# Fitting a two-helix minibinder to a histidine kinase

A phenylalanine stands out among the leucines and isoleucines on a helical face of the target, a signal transduction histidine kinase from *Cupriavidus taiwanensis* that resembles the C-terminal part of LytS. The sequence shown may be just one domain of it. All structures and changes in binding here are computed predictions, not experimental observations.

Target: MMLEHFIAYLRASLAASRATQGTVAQEAKLLRDYLALIRIRMGERLHYMVDVDPELETMPLAPMLLQPVVENAIKHGLEPKIEGGRLLVRLERRGARMLATIEDDGMGFRPSAGAGVGLSNLREGLAVLYDGDAHVRIEERSPGTAVLIDLPLPRPS

Starting binder: MSARRRQRVMLERLVPLFKDFLAFMREEVDRKERESGGPSPGQRRKFAAARQKLDELERFIDSL

Predicted structure:
Amino acid sequence: MMLEHFIAYLRASLAASRATQGTVAQEAKLLRDYLALIRIRMGERLHYMVDVDPELETMPLAPMLLQPVVENAIKHGLEPKIEGGRLLVRLERRGARMLATIEDDGMGFRPSAGAGVGLSNLREGLAVLYDGDAHVRIEERSPGTAVLIDLPLPRPS
Amino acid sequence: MSARRRQRVMLERLVPLFKDFLAFMREEVDRKERESGGPSPGQRRKFAAARQKLDELERFIDSL
């Protein structure tokens, strides 16, 4: 049960760490597995949704690209809040682009506490992976934070 | 970036996450044992087996 979920996530994430390519569907599955594990720990304090446009599922996505963003939302946004809250992960097609939104209603973004280091690493990684054609925005909510990642979709070969 | 270097970067993020869950699971086993109210021999074996599995996982994670 709890051990089985952890072992499954451990195996899936290690497999993803060895992969050179992945898909949106694979990333969504890893996110759901991670969040199910966190749900065991947080109980009713966590409500989450991972909503992916079906047409995006087969699109390539670097393995574990979104994982650090979701981890930040949990670790810095929701876990510190006694009542917890809600997390939305939404992947939407926008023409020739994909918009990934990771939104929480938690504590809000705190760059001075070191939480920004993970987002800086994300920006640097995206710049390399997409030759500067990927964009990250952080939007404040009242309450919480949204991270918006705007990526190009691959062209037909 | 080489596949080996990319994997190393991912593991540096993943290992602390795995250890946090491992610590949580150890606390859960300890709490359930205390709640059992004087465990039977079968329950003692159950909790010992769970701890052994957690020890195996910890050794595996430490080897990453």

The binder's first helix runs along the site, while its second meets target L3, F6, I7, L10 and L14. Each step mutates the running best, initially this design, and is compared with it.

## Step 1: L14I + F21L

L14I + F21L is expected to hurt badly. In the starting design, binder L14 rests on target S13 and M64, and binder F21 on target F6, L37, I38 and R41. The variant has no reliable modelled position, so neither mutation can be singled out. Both are dropped.

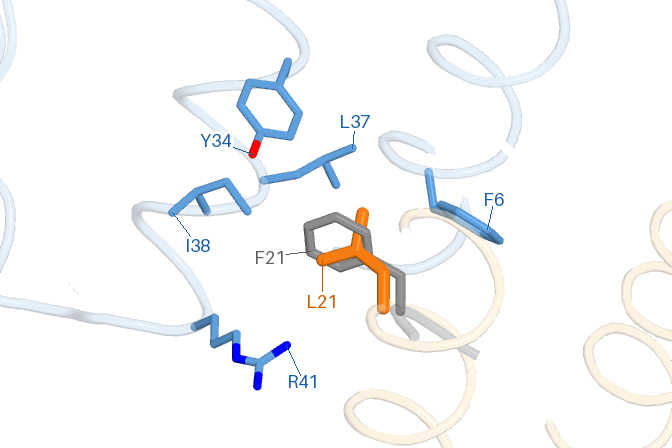
F21L near target F6, L37, I38 and R41, with the old side chain gray, the new one orange and target residues blue. The close-ups each come from a single predicted structure, whose polar contacts are dashed; a bond that most other predictions lack is treated as absent in the text.

## Step 2: Q7L + M10Y + L17A + F60Y

Q7L + M10Y + L17A + F60Y should also hurt greatly. The set removes a polar group beside target R18, adds a ring near target M64, shortens the side chain against target Y9 and Y34, and brings a hydroxyl toward target L10 and L14. With no dependable pose, the cause stays open.

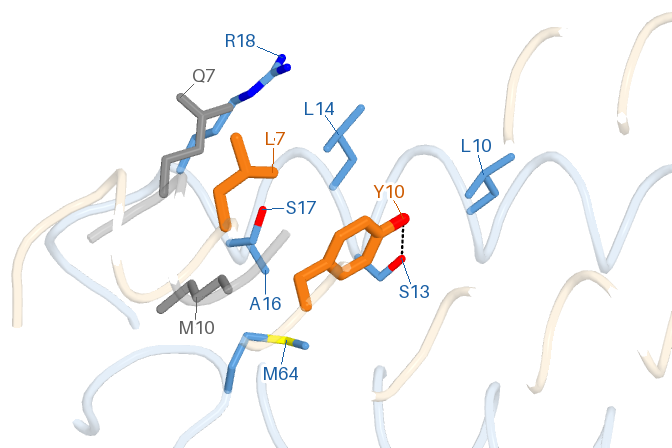
M10Y and Q7L near target S17, R18 and M64.

## Step 3: M10S + F21V + M25V + I61W

For M10S + F21V + M25V + I61W, a large loss is predicted. Binder F21, M25 and I61 all touch target F6, so shrinking two and enlarging the third may spoil the fit around that ring. The variant cannot be placed with confidence, and the starting design stays.

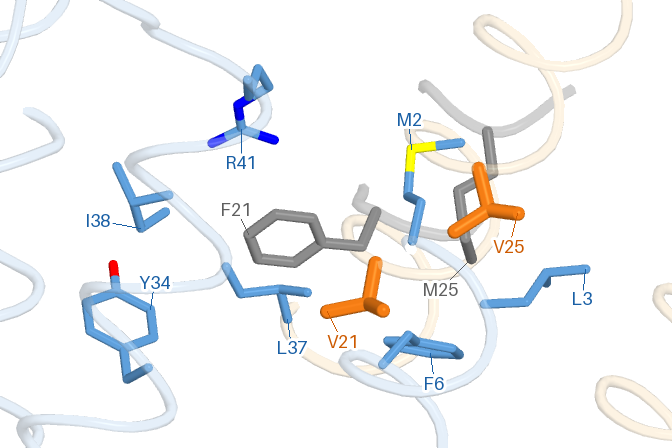
F21V and M25V, laid onto the earlier design's pose, near target M2, L3, F6 and L37.

## Step 4: K53F

K53F is expected to hurt severely and is discarded. The binder's lysine only grazes target L3 and I7, whereas phenylalanine lies against both. Binder L22 gains target F6, but binder L57 loses target I7. The ring may crowd its neighbor, though these contacts hardly explain so large a loss.

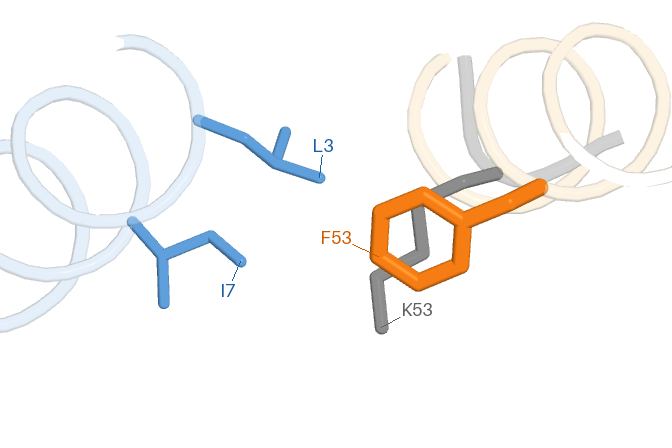
K53F beside target L3 and I7.

## Step 5: M10N

M10N is expected to help and gives a new running best. Asparagine keeps methionine's contacts with target S17 and M64 but leaves P63. Binder Q7 now hydrogen-bonds to the backbone of target R18, and binder R13 and L17 settle against target E71, with L17 leaving target Y9. A shorter, polar side chain may let the helix seat better along this polar edge.

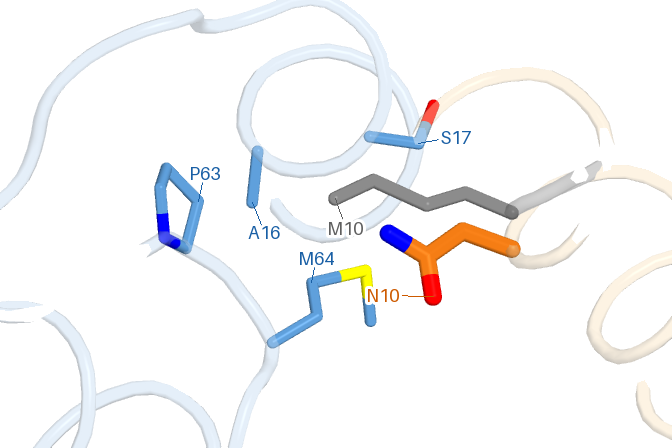
M10N near target S17, P63 and M64.

## Step 6: R6Y + F21L + M25F + E28V

R6Y + F21L + M25F + E28V should make little difference. Binder Y6 hydrogen-bonds to the backbone of target P63. Binder L21 retains only target F6, while binder F25 picks up target L37 at the expense of L3, and binder V28 scarcely reaches target M2. A salt bridge joins binder D20 to target R41. Gains and losses may cancel, and the set is not kept.

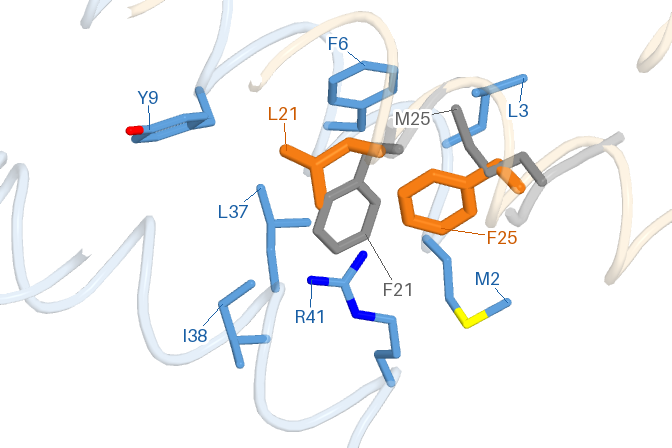
F21L and M25F near target M2, F6, L37 and R41.

## Step 7: Q7E + F18Y

Q7E + F18Y is predicted to help, and both mutations are carried forward. Binder E7 trades a backbone hydrogen bond for a salt bridge with target R18. Binder Y18 keeps the ring's contacts with target F6, Y9 and L10, leaves target L14, and hydrogen-bonds to target S13. Each new polar group finds a suitable partner, but their contributions cannot be separated.

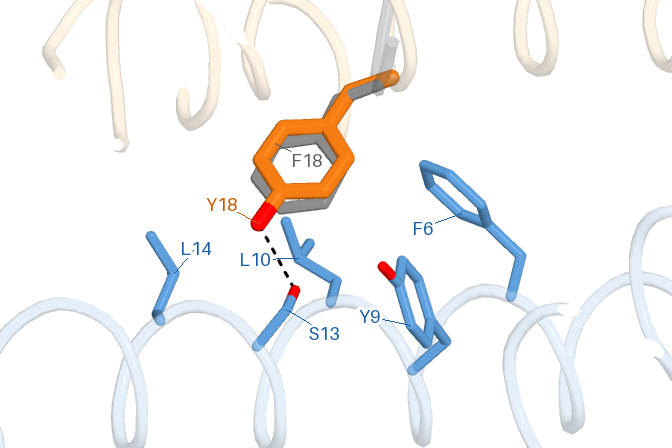
F18Y among target F6, Y9, L10 and S13.

## Step 8: F21L

F21L alone leaves predicted binding about level and is not adopted. Leucine still touches target F6 and L37 but leaves R41, which forms a salt bridge with binder D20. Position 21 apparently does not need a ring. This casts suspicion on L14I in step 1, although that background was different.

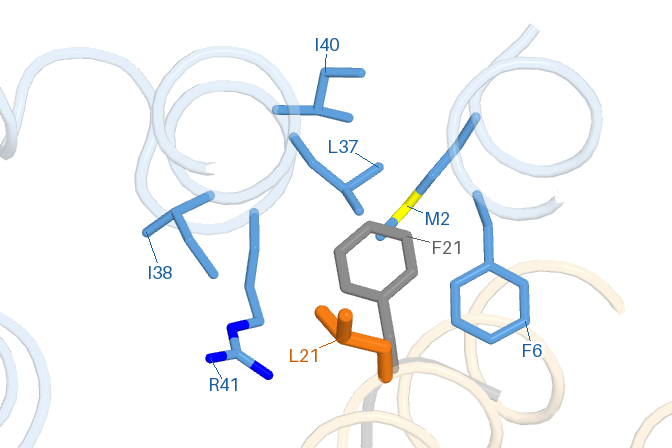
F21L beside target F6, L37 and R41.

## Step 9: R13H

R13H is expected to hurt, so arginine stays. Both side chains lie against target P68 and E71, but histidine offers E71 a hydrogen bond in place of a salt bridge. Histidine is shorter and mostly uncharged at neutral pH, which suggests that the glutamate prefers a long, positive partner.

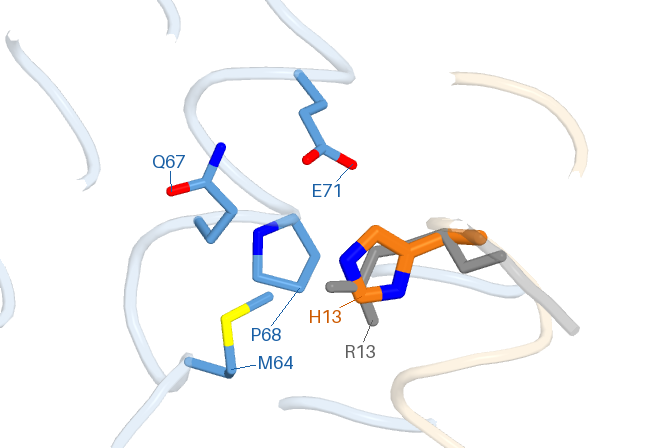
R13H near target P68 and E71.

## Step 10: K32A

With K32A, no real change is expected. Neither lysine nor alanine makes lasting contact with the target, which probably explains the indifference. The running best keeps its lysine.

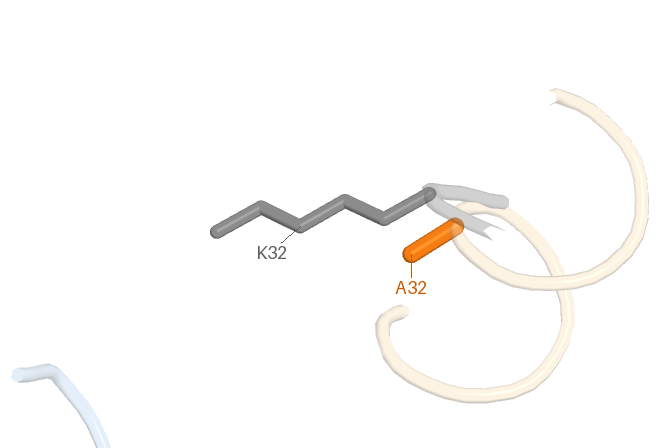
K32A, with no target residue close enough to be drawn.

## Step 11: K53L + L57A

K53L + L57A is predicted to hurt and is dropped. Binder L53 touches target L3, as the lysine now does. Binder L57 covers target F6 and I7, but alanine only brushes F6, and binder I61 loses that ring too. Thinner hydrophobic packing is a plausible cause, though L57A is not tested alone.

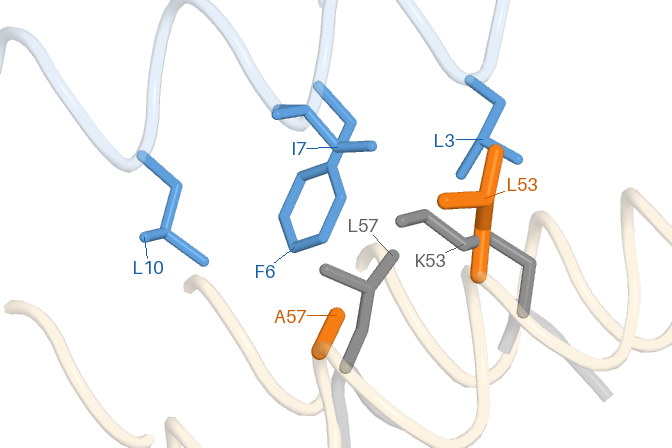
L57A and K53L near target L3, F6 and I7.

## Step 12: E7K + L57F

E7K + L57F should hurt as well, leaving the running best unchanged. Binder K7 hydrogen-bonds to target T20 and the backbone of target R18, but replaces a salt bridge with neighboring like charges. Binder F57 extends its reach to target L3 and L10, while binder K53 and I61 lose target L3 and F6, respectively. Charge reversal, crowding or both could be responsible.

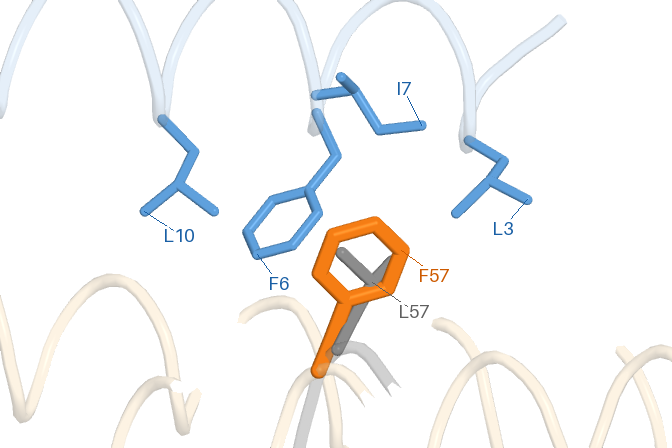
L57F near target L3, F6, I7 and L10.

## Step 13: L17M + Y18K + F21L + F60Y

L17M + Y18K + F21L + F60Y is expected to hurt sharply and is rejected. Y18K puts a charge where a ring meets target F6, Y9 and L10, and F60Y again adds a hydroxyl beside target leucines. Either could be costly, whereas F21L alone is tolerated. No trustworthy pose is available to decide.

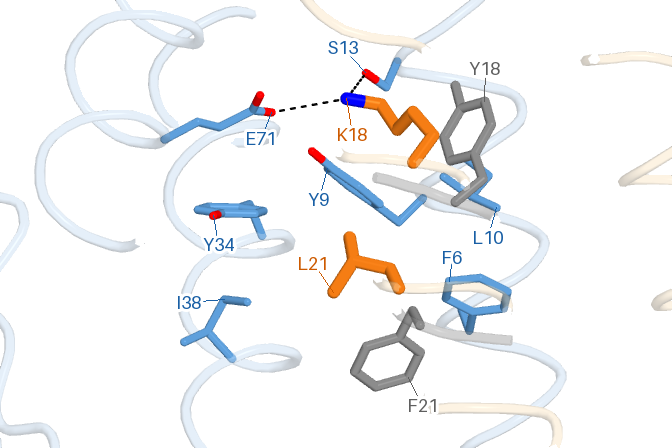
Y18K and F21L near target F6, Y9, L10 and S13.

## Step 14: L11F + L17M + F60M + L64H

A large loss is predicted for L11F + L17M + F60M + L64H. Binder F11 gains a firmer contact with target L14, which binder M60 gives up. Binder M17 exchanges target E71 for Y9, and binder H64 adds a hydrogen bond to target R18. The contacts do not clearly account for the loss, and none of these mutations is kept.

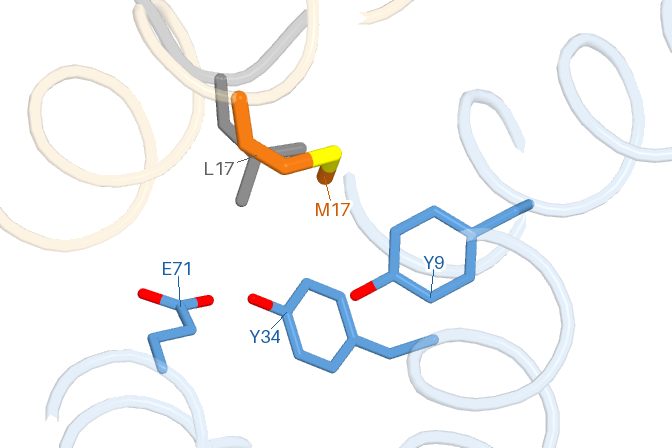
L17M near target Y9, Y34 and E71.

## Step 15: L14F + L17N + Y18N + L57M

L14F + L17N + Y18N + L57M is expected to hurt considerably and is set aside. Binder F14 leaves target M64 for target L10 and L14. Binder N17 hydrogen-bonds to target E71 but loses Y34, and binder N18 loses target Y9 and the bond to target S13. Binder M57 keeps leucine's partners. Two small polar side chains probably cover this largely hydrophobic surface poorly.

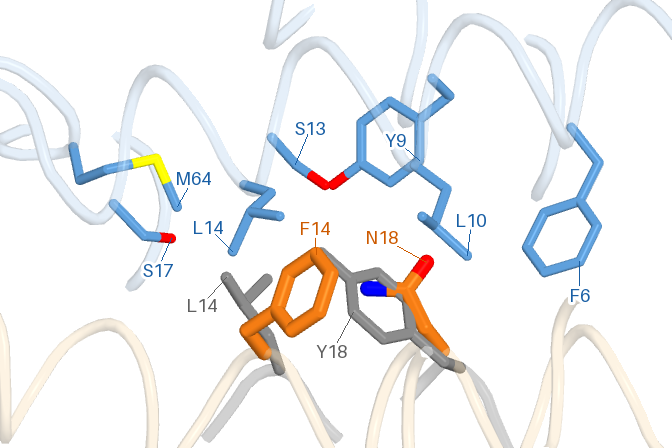
Y18N and L14F near target F6, Y9, L10, S13 and M64.

## Step 16: L17I + F21L + L22I + R44A

L17I + F21L + L22I + R44A is expected to help and becomes the running best. Binder I17 retains target E71 but leaves Y34, and binder L21 keeps only target F6. Binder I22 rests on that ring, which leucine only grazed. Binder position 44 has no lasting target contact either way. Closer packing around target F6 may contribute, but no mutation can claim the gain alone.

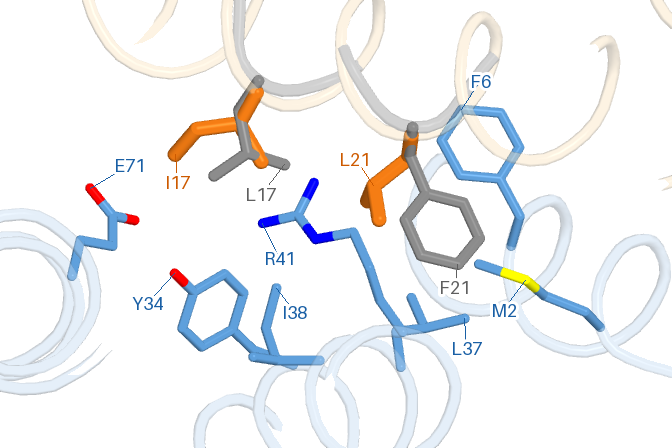
F21L and L17I near target F6, Y34, L37 and E71.

## What this target wants from a binder

The best design overall carries Q7E + M10N + L17I + F18Y + F21L + L22I + R44A. Its interface is modelled with confidence, and it is predicted to bind far better than the start.

Final binder: MSARRRERVNLERLVPIYKDLIAFMREEVDRKERESGGPSPGQARKFAAARQKLDELERFIDSL

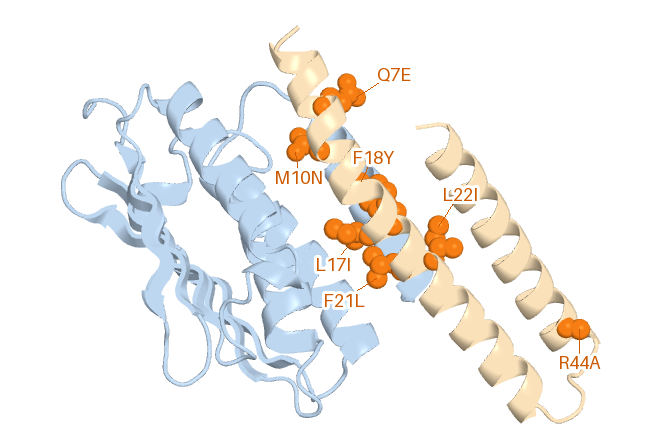
The final complex, with the target pale blue, the binder pale orange and side chains that differ from the start as orange spheres.

The predictions favor a hydrophobic cluster around target F6, supplied by binder Y18, L21, I22, M25, L57 and I61. Binder position 21 accepts leucine or phenylalanine. Binder F24 covers target M2 and R41, binder F60 covers target L10 and L14, and binder L14 meets target S13 and M64.

Beside this core, they favor matched polar groups: binder E7 for target R18, binder R13 for target E71, a hydroxyl on binder ring 18 for target S13, and a compact asparagine at binder position 10.

The clearest mutations to avoid are K53F and R13H. Evidence from combined mutations also argues, less firmly, against losing the binder's ring at 18, making 7 positive, resizing 57, or replacing its L14 or F60. Extra contacts alone are no guarantee of better predicted binding.